Recognition of a DUF1830 protein by an antibody Fv

The target is a DUF1830 domain-containing protein from the cyanobacterial family Leptolyngbyaceae, and the sequence used may be a single domain of it. Its site consists of strands and adjoining loops that mix aromatic, aliphatic and charged side chains.

Target sequence: MNSLSTSVRSALTFGLCCYVNSTPQVQIARIANIENWYFERVVFPGQRLLFEAPDNAHLEIHTGAIASAVLTDTIACSSLKVKSSEG

Starting Fv: VH: QVQLVQSGAEVKKPGASVKVSCKASGYTSPYYMINWMRQAPGQGLEWMGWIVNDGGLPTYADKFQGRVTFTLDTSISTAYMELSRLRSDDTAVYYCARVDYDIYYDDEAFKIWGQGTLVTVSS VL: DVVMTQSPLSLPVTLGQPASISCRSSQSLFYGNGKSDLHWYLQKPGQSPQLLIYLGSDRFSGVPDRFSGSGSGTDFTLKISRVEAEDVGVYYCMQTFGLRFTFGQGTKLEIK

The two are predicted to dock like this:
């Protein structure tokens, strides 16, 4: 058991994020810029993706048919954070 | 009741192809994914890949890339899996499973499975 | 690909006693909202697999409450509080973190 690895992971700050695919095309949402952590989901048109990610994560949006999808956007996950808003 | 009904058992010779169908009834979801698995006699489940109903291309497990093709005919709610250049170690039961999506909650757990299709490859 | 490792691979159990099956992943399956992309299936003899537990701990409709799932990240456990005869079969964990899914090797539960 690697307790040091567990301690390092628990020090990462994860925030709750929300992404909405507002296009008429299927997308793949992918995070690949975080060491030892990987996230990848299909997001259908109109689907809301609710996920936790480190503050420094970047969400890549790949659009088009899945096997031929191309990168069309890269979004800082910090800009997708669900706010515990005052209102 | 939602069901997946697969085509019947097949016996094939090495080098041939097989095409297994998976027909859905009772579904009205606008978005779904069909997964394909196989299970050789006495062995565990093996994921082969999936296809989504967006007119796009499927995703295949590396082991099957180049030999398997998934297609959908949405007009008759039927998915197809075709495996080519069959070998004796392709003898297995092949399963389909469906994942339905909604806009507020998703998980890819396989809640409904087809009954399985035995494909036997022998000389 | 994410490797899923189950233990034990064979599990003889006395009727009415508890059982526990372990599943480990080669990377974290933590999705968020306290959930992991880890699911448990039972394949009874001669049948298609059936879902028992999804998202690490959520019991699927119609599954008896003697089945429970726990764990997060990389270590997961399926527990049966009192094994009954109809629980015989092979148990699989499966991960759906990302676009390429994988199963564990399976755990064959038998009444001894």
């Amino acid at each position: 058991m690697n307790s040091l690895s567990t301690s390092v992971r628990s020090a990462l700050t994860f925030g709750l994020c929300c992404y909405v695919n507002s296009t008429p095309q299927v997308q793949i949402a992918r995070i690949a810029n975080i060491e030892n952590w990987y996230f990848e989901r299909v997001v259908f048109p109109g689907q809301r993706l609710l996920f936790e990610a480190p503050d420094n994560a970047h969400l890549e949006i790949h659009t088009g048919a899945i096997a031929s999808a191309v990168l069309t956007d890269t979004i800082a996950c910090s800009s997708l954070k669900v706010k515990s808003s005052e209102g | 009741q939602v069901q997946l009904v697969q085509s019947g058992a097949e016996v094939k010779k090495p080098g041939a192809s097989v095409k297994v169908s998976c027909k859905a009834s009772g579904y009205t979801s606008p978005y779904y994914m069909i997964n394909w698995m196989r299970q050789a006699p006495g062995q565990g489940l093996e994921w082969m890949g999936w296809i989504v109903n967006d007119g796009g291309l499927p995703t295949y497990a590396d082991k099957f890339q180049g030999r398997v093709t998934f297609t959908l005919d949405t007009s008759i709610s039927t998915a197809y899996m075709e495996l080519s250049r069959l070998r004796s170690d392709d003898t297995a039961v092949y399963y389909c499973a469906r994942v339905d999506y909604d806009i507020y909650y998703d998980d890819e757990a396989f809640k409904i499975w087809g009954q399985g299709t035995l494909v036997t490859v022998s000389s | 690909d994410v490797v899923m490792t189950q233990s034990p691979l064979s599990l003889p159990v006395t009727l009415g006693q508890p059982a526990s099956i372990s599943c480990r992943s080669s990377q974290s399956l933590f999705y968020g909202n306290g959930k992991s992309d880890l699911h448990w299936y039972l394949q009874k003899p001669g049948q298609s697999p059936q879902l028992l537990i999804y998202l690490g701990s959520d019991r699927f409709s119609g599954v008896p409450d003697r089945f429970s799932g726990s764990g997060s990240g990389t270590d997961f456990t399926l527990k049966i509080s009192r094994v009954e005869a109809e629980d015989v079969g092979v148990y699989y964990c499966m991960q759906t973190f990302g676009l390429r899914f994988t199963f564990g090797q399976g755990t064959k539960l038998e009444i001894k």

Numbering runs sequentially along each chain and follows no antibody scheme. Binder residues always carry VH or VL, and residues without a prefix belong to the target. All structures and mutational effects described here come from computation, not from experiment.

In the starting design, the first running best, the VL loops cover Tyr38 to Arg41 and Leu50 to Glu52, while the VH loops gather around Val42 and Phe44. Acidic residues from both chains pair with Arg41. Each variant is made from the running best and compared with it.

The first variant combines VH Trp50Ile with VL Leu99Lys and is predicted to bind more weakly. The original tryptophan rests on Val42, and the leucine lies against Ile28, Glu40 and Arg41. No reliable pose emerges for the variant, so its contacts are unknown. Lost nonpolar surface or a positive charge beside Arg41 could be responsible.

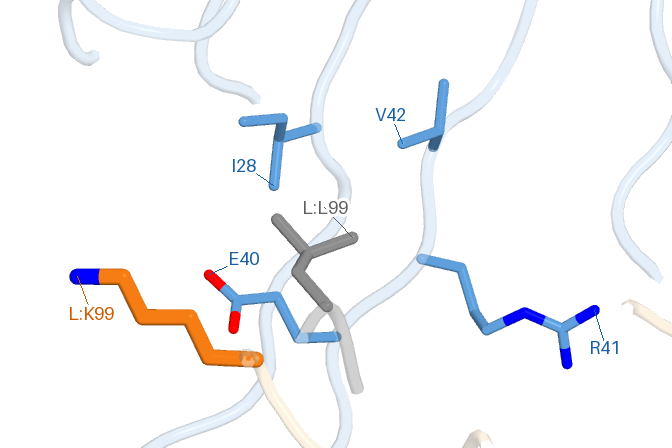
VL Leu99Lys laid onto the earlier pose, with the old side chain gray, the new one orange, and target residues Ile28, Glu40, Arg41 and Val42 blue. Only one of the repeated predictions is pictured each time, with dashes for its possible hydrogen bonds; some don't hold up in repeat predictions, and the text doesn't count them.

With VH Tyr31Gly and VL Tyr31Phe, predicted binding is essentially unchanged. The glycine gives up packing against Phe44 and Pro45, only grazing the former. The phenylalanine keeps Arg41 and Phe51 but loses Phe39 and the hydrogen bond to the Leu50 backbone. Neither the VH ring nor the VL hydroxyl appears essential, and the starting design is retained.

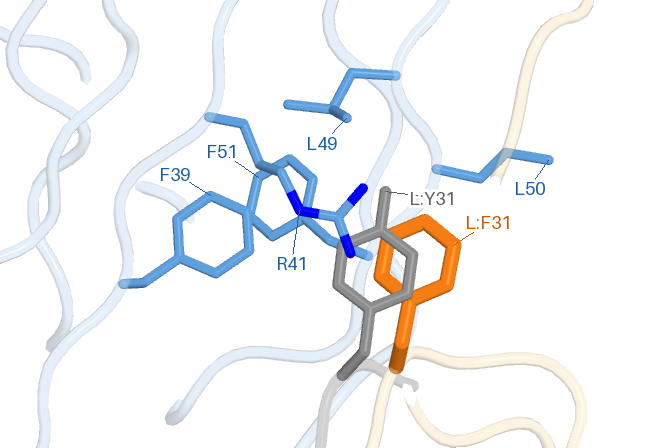
VL Tyr31Phe with target residues Phe39, Arg41, Leu50 and Phe51.

Pairing VL Tyr31Trp with VL Leu99Asn is predicted to be deleterious. This variant cannot be placed on the target with confidence. Tryptophan may be too large for the tyrosine's place among Phe39, Arg41 and Phe51, or asparagine too polar to replace leucine against Ile28.

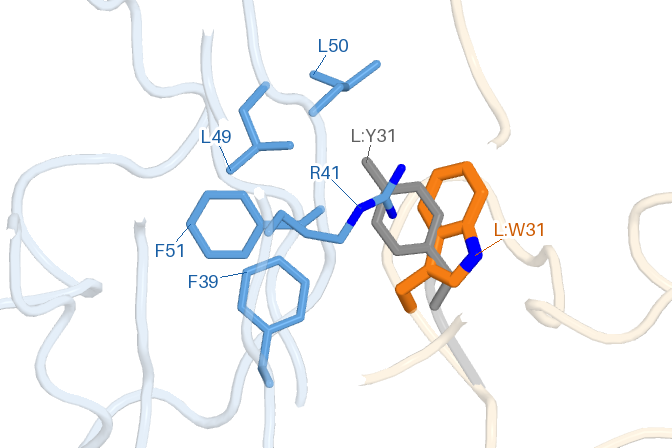
VL Tyr31Trp laid onto the earlier pose beside Phe39, Arg41 and Phe51.

The variant carrying VL Phe30Tyr and VL Leu99Tyr comes out behind in the prediction. Its pose is also uncertain. The first mutation merely adds a hydroxyl to a ring lying on Glu52, whereas the second puts a bulky aromatic group where leucine fits against Ile28, Glu40 and Arg41. Three deleterious pairs share the loss of VL Leu99, which implicates it without isolating it.

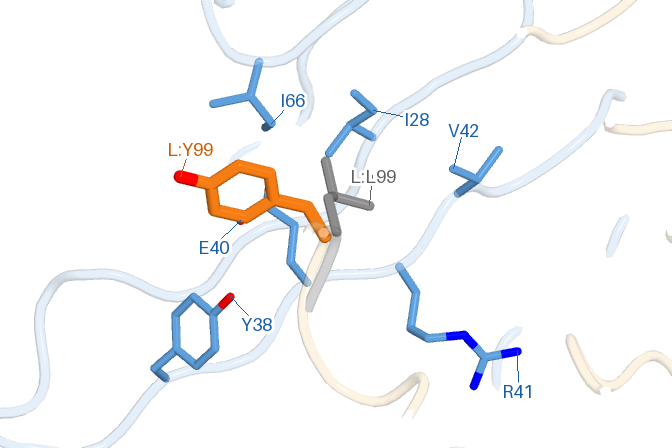
VL Leu99Tyr among Ile28, Tyr38, Glu40, Arg41, Val42 and Ile66.

VH Asn53Thr and VH Leu57Ile together are predicted to be neutral. Either residue at VH position 53 only brushes Phe44, and the isoleucine meets Gly64 where leucine met Ala67. Packing gained elsewhere on Phe44 and Arg48 may offset a lost hydrogen bond to Gln47 and lost packing on Arg41. Neither mutation is kept.

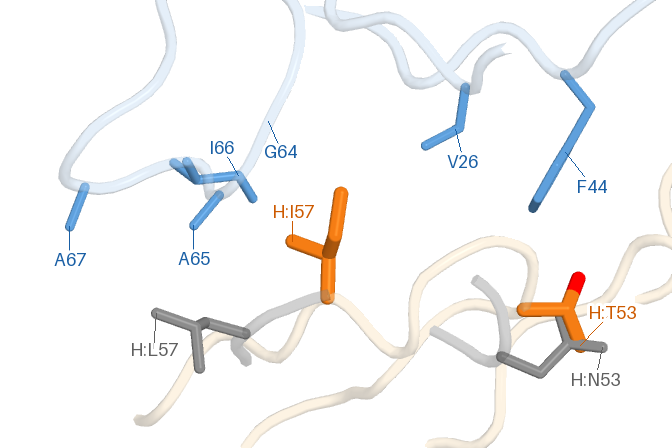
VH Leu57Ile and VH Asn53Thr with Val26, Phe44, Gly64 and Ala67.

VL Asn33Thr alone leaves predicted binding about the same. The backbone hydrogen bond to Glu52 survives, as suits an interaction that needs no particular side chain. Threonine adds contact with Leu50, while VH Asp106 loses its hydrogen bond to Gln47. The starting design remains the running best.

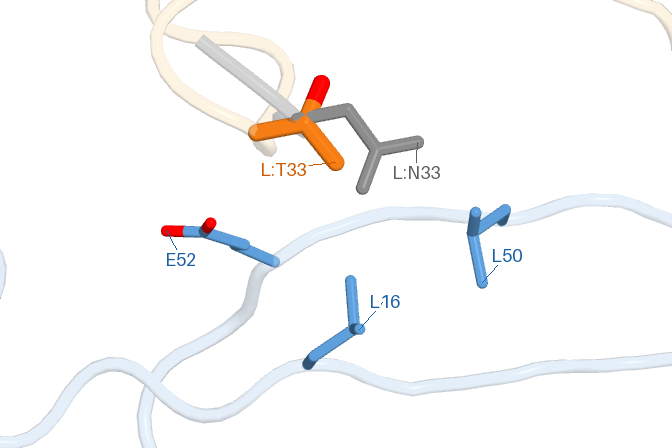
VL Asn33Thr beside Leu16, Leu50 and Glu52.

The variant with VL Gly32Val is predicted to bind more tightly. Glycine hardly reaches Glu52, but valine packs against both Phe51 and Glu52, probably filling vacant space along this strand. Elsewhere, VH Asp54 gains contact with Phe44, VH Tyr104 meets Arg48, and the VL Phe97 backbone hydrogen-bonds to Arg41. As the only mutation, the valine earns the credit, and this variant becomes the running best.

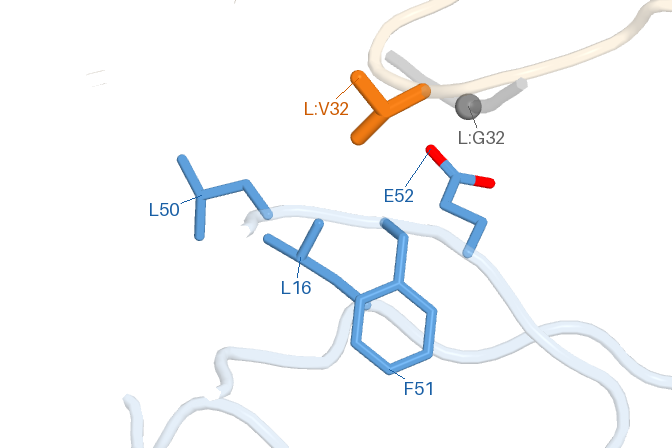
VL Gly32Val with Leu16, Leu50, Phe51 and Glu52.

When VH Asp54Gln and VL Gly98Arg are added, predicted binding is improved. Glutamine lies on Val26 and Phe44 as aspartate did. Arginine replaces a glycine that scarcely met Glu40, packing against Tyr38 and Glu40 and forming a salt bridge with the latter, despite the like charge of Arg30 nearby. The backbone hydrogen bond of VL Phe97 moves from Arg41 to the Glu40 backbone. The salt bridge is a plausible cause, though the two effects are not separated. Both mutations are carried forward.

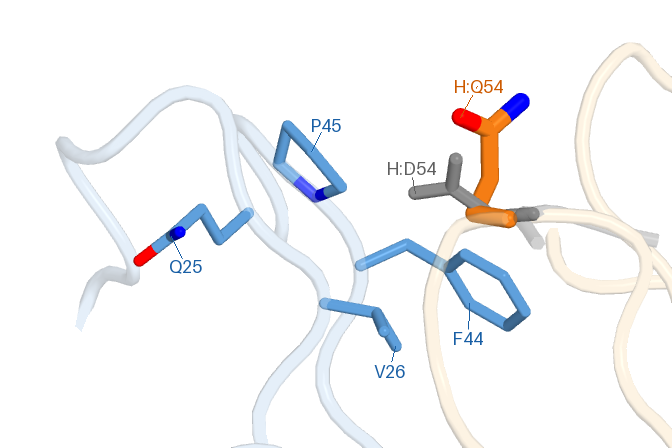
VH Asp54Gln beside Gln25, Val26, Phe44 and Pro45.

The combination of VH Tyr31Trp and VL Tyr31Ile is predicted to bind far more weakly. Tryptophan retains Phe44 but not Pro45. In the running best, VL Tyr31 contacts Phe39, Arg41, Leu50 and Phe51 and hydrogen-bonds to the backbones of Leu50 and Glu52; isoleucine only grazes Arg41. The pose shifts, and backbone bonds from VL Asn33 and VL Phe97 disappear, suggesting that the VL ring helps position both loops.

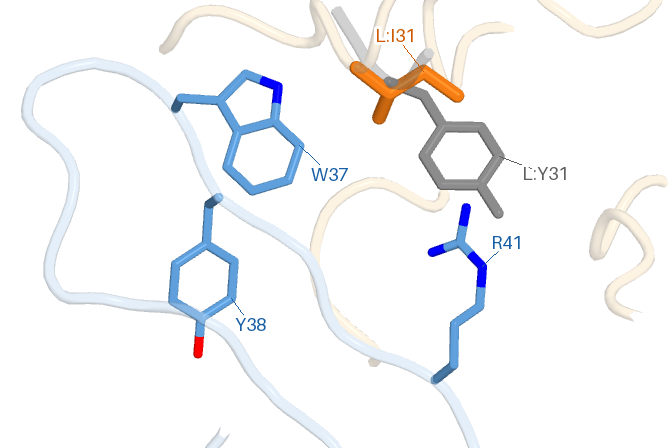
VL Tyr31Ile near Trp37, Tyr38 and Arg41, with the old binder laid onto the new pose.

VH Asp106Gln with VL Val32Tyr comes out level in the prediction. The aspartate by now has only marginal contact with Arg41, and glutamine finds no steady partner. Tyrosine keeps the valine's contacts with Phe51 and Glu52 and also lies against Leu16 and Leu50. There seems to be room for a large side chain here but no evident reward, and the pair is set aside.

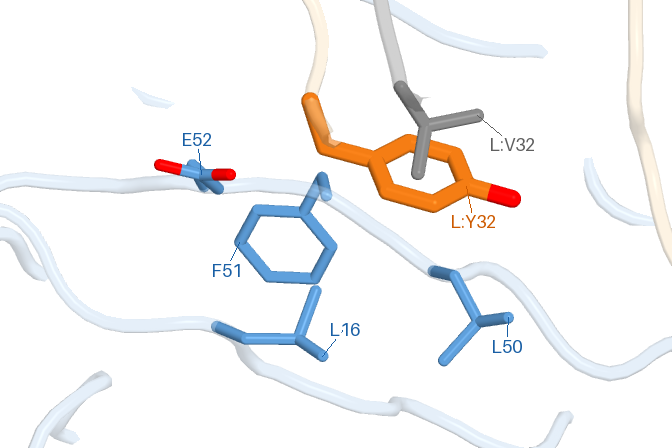
VL Val32Tyr with Leu16, Leu50, Phe51 and Glu52.

With VL Tyr31Ser and VL Phe97Tyr, predicted binding is greatly reduced. Serine offers a hydrogen bond to Arg41 in place of the ring's extensive packing and the bonds to Leu50 and Glu52. The new VL Tyr97 touches Tyr38 and bonds to its backbone, but loses Trp37, Phe39 and the backbone pairing with Glu40. VL Gln27 also loses its bond to Tyr38. The new polar contacts apparently cannot repay these losses.

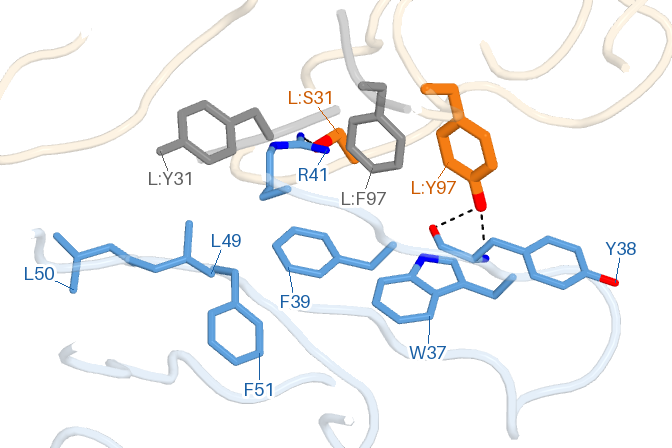
VL Phe97Tyr and VL Tyr31Ser with Trp37, Tyr38, Phe39, Arg41 and Phe51.

The pair VL Tyr31Phe and VL Val32Ala is predicted to be neutral and is not adopted. Phenylalanine lacks the hydrogen bond to Leu50, yet preserves the tyrosine's packing and backbone pairing with Glu52, and adds Leu49. This again points to the ring as the useful part. Alanine loses packing on Glu52 but still reaches Phe51, so even a small side chain may suffice there.

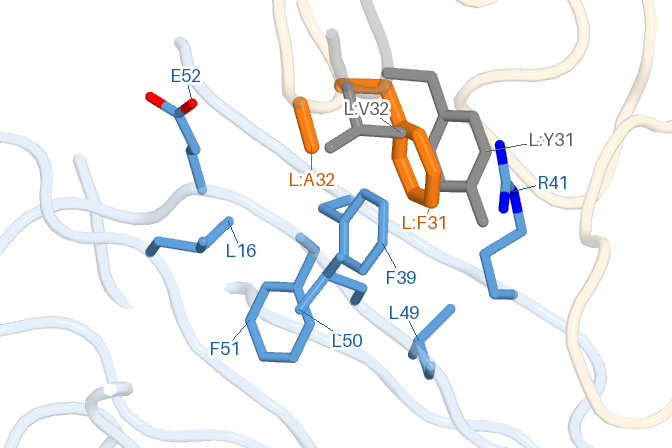
VL Tyr31Phe and VL Val32Ala with Phe39, Arg41, Leu49, Phe51 and Glu52.

A variant bearing VH Pro58Leu and VL Phe97Ile comes out ahead in the prediction. Proline only skims Ala65, whereas leucine packs against Ala67, and neighbouring VH Leu57 moves from Ala65 to Val26 and Ile28. Isoleucine gives up Trp37 and Tyr38 but holds Phe39 and the backbone bond with Glu40, while VL Phe30 gains Phe14. Better seating of the surrounding loops may explain the gain, which cannot be assigned to either mutation alone. Both enter the running best.

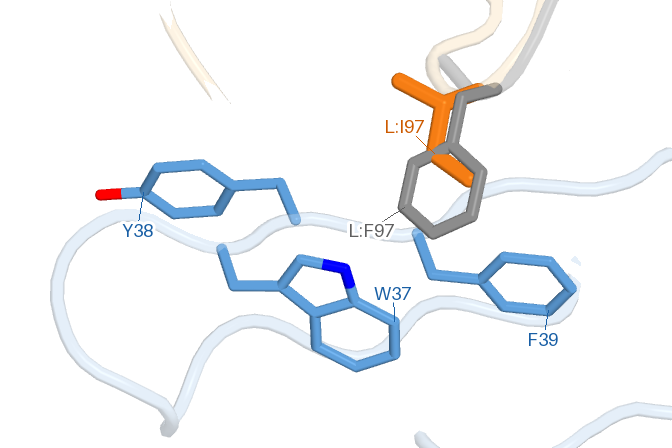
VL Phe97Ile beside Trp37, Tyr38 and Phe39.

VH Leu58Tyr on its own makes no appreciable difference to predicted binding. Tyrosine loses the packing on Ala67 and only brushes Ala65 and Ile66, while the first VL loop gains contacts with Asn36, Trp37 and Tyr38 and loses one with Leu50. The Ala67 contact therefore seems dispensable, although leucine stays.

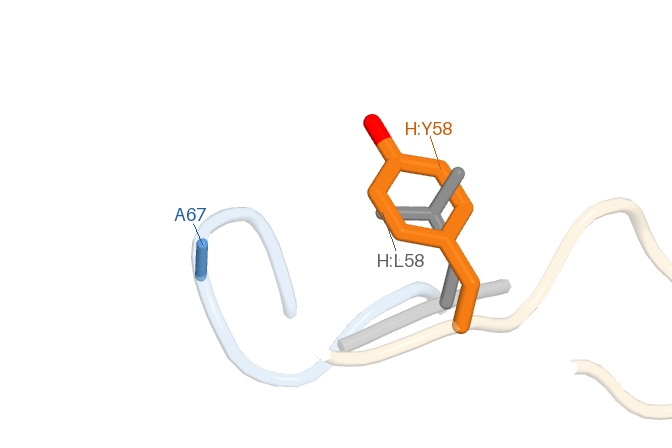
VH Leu58Tyr next to Ala67.

VH Tyr101Asp combined with VL Tyr31Met is predicted to bind more weakly. Aspartate makes only glancing contact with Phe44 and Gln47 where tyrosine rested on Phe44. Methionine keeps the backbone pairing with Glu52 but none of the ring's packing, and the salt bridge from VH Glu108 to Arg41 gives way to simple contact. Either lost ring could contribute.

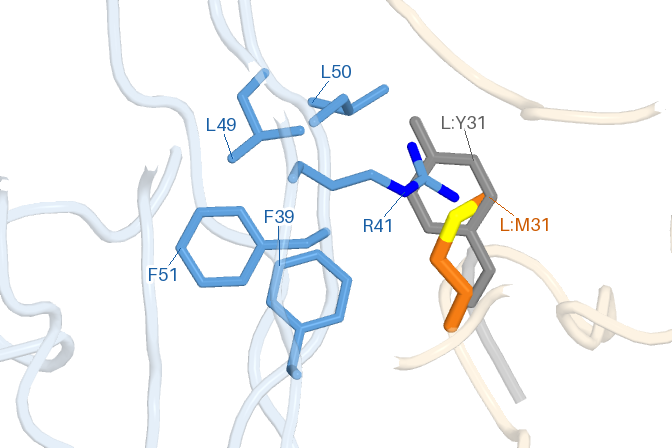
VL Tyr31Met with Phe39, Arg41, Leu50 and Phe51.

The variant with VH Val52Lys and VL Tyr31Asp falls far behind in the prediction. No dependable pose is found. Both mutations put a charge where an uncharged side chain lay against aromatic residues, valine on Phe44 and tyrosine on Phe39 and Phe51. The cost of stripping water from those charges is a reasonable but unconfirmed explanation.

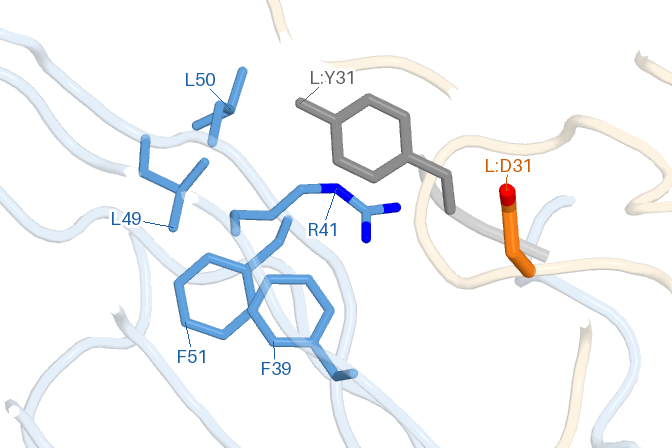
VL Tyr31Asp with Phe39, Arg41, Leu50 and Phe51.

After VL Ser28Arg and VL Phe30Tyr, predicted binding is effectively unchanged. Arginine lies against Trp37, which serine hardly reached. Tyrosine keeps the packing on Phe14 and Glu52, adding a hydrogen bond to Glu52 and a backbone bond to Trp37. Packing on Ala67 and Leu50 is lost elsewhere, and the new bonds may do little more than replace bonds to water. The pair is not retained.

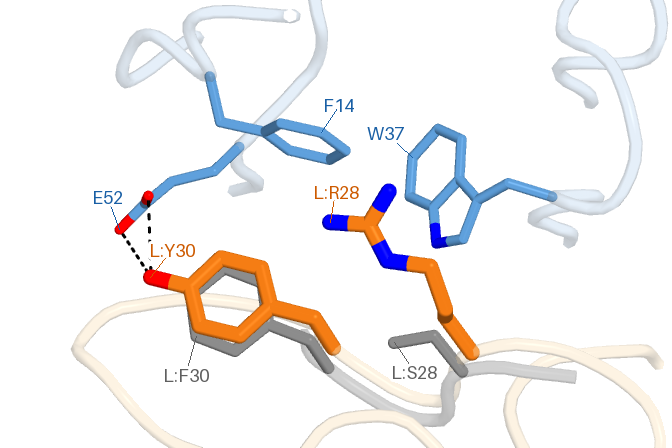
VL Phe30Tyr and VL Ser28Arg with Phe14, Trp37 and Glu52.

The best design overall carries VH Asp54Gln, VH Pro58Leu, VL Gly32Val, VL Phe97Ile and VL Gly98Arg. It is predicted to bind far more tightly than the start, and its interface is modelled with confidence.

Final Fv: VH: QVQLVQSGAEVKKPGASVKVSCKASGYTSPYYMINWMRQAPGQGLEWMGWIVNQGGLLTYADKFQGRVTFTLDTSISTAYMELSRLRSDDTAVYYCARVDYDIYYDDEAFKIWGQGTLVTVSS VL: DVVMTQSPLSLPVTLGQPASISCRSSQSLFYVNGKSDLHWYLQKPGQSPQLLIYLGSDRFSGVPDRFSGSGSGTDFTLKISRVEAEDVGVYYCMQTIRLRFTFGQGTKLEIK

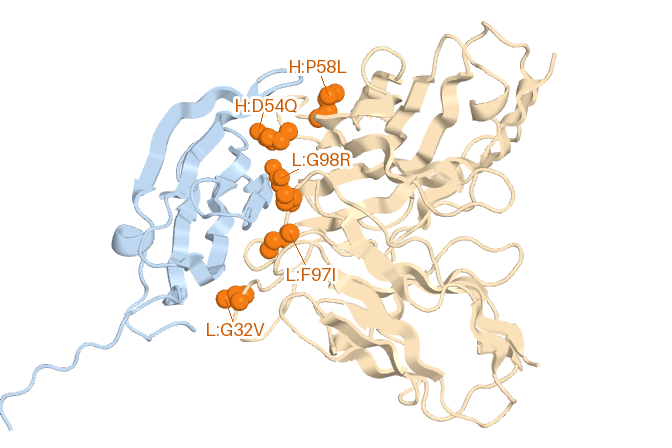
The whole final complex, with the target pale blue, the binder pale orange, and side chains that differ from the start as orange spheres.

The predictions favor a binder whose VL loops grip two target stretches, Phe39 to Val42 and Leu50 to Glu52, through close packing and backbone hydrogen bonds. VL position 31 is best served by tyrosine or phenylalanine against Phe39, Arg41 and Phe51. VL position 32 benefits from a side chain that reaches Phe51: valine improves on glycine, and alanine and tyrosine appear tolerated. At VL positions 97 to 99, the favored combination is isoleucine on Phe39, arginine paired with Glu40, and leucine against Ile28 and Val42.

Around this core, the favored design meets Arg41 with the acidic VL Asp37 and VH Glu108, and covers Val26, Val42 and Phe44 with the uncharged VH Trp50, VH Val52, VH Gln54, VH Leu57 and VH Tyr101. Extra contacts near Trp37 or Leu16 bring no evident gain. The predictions argue against removing the ring at VL position 31, replacing VL Leu99 with polar, charged or bulky residues, and placing charges against Phe44, although each of these cautions rests on paired mutations.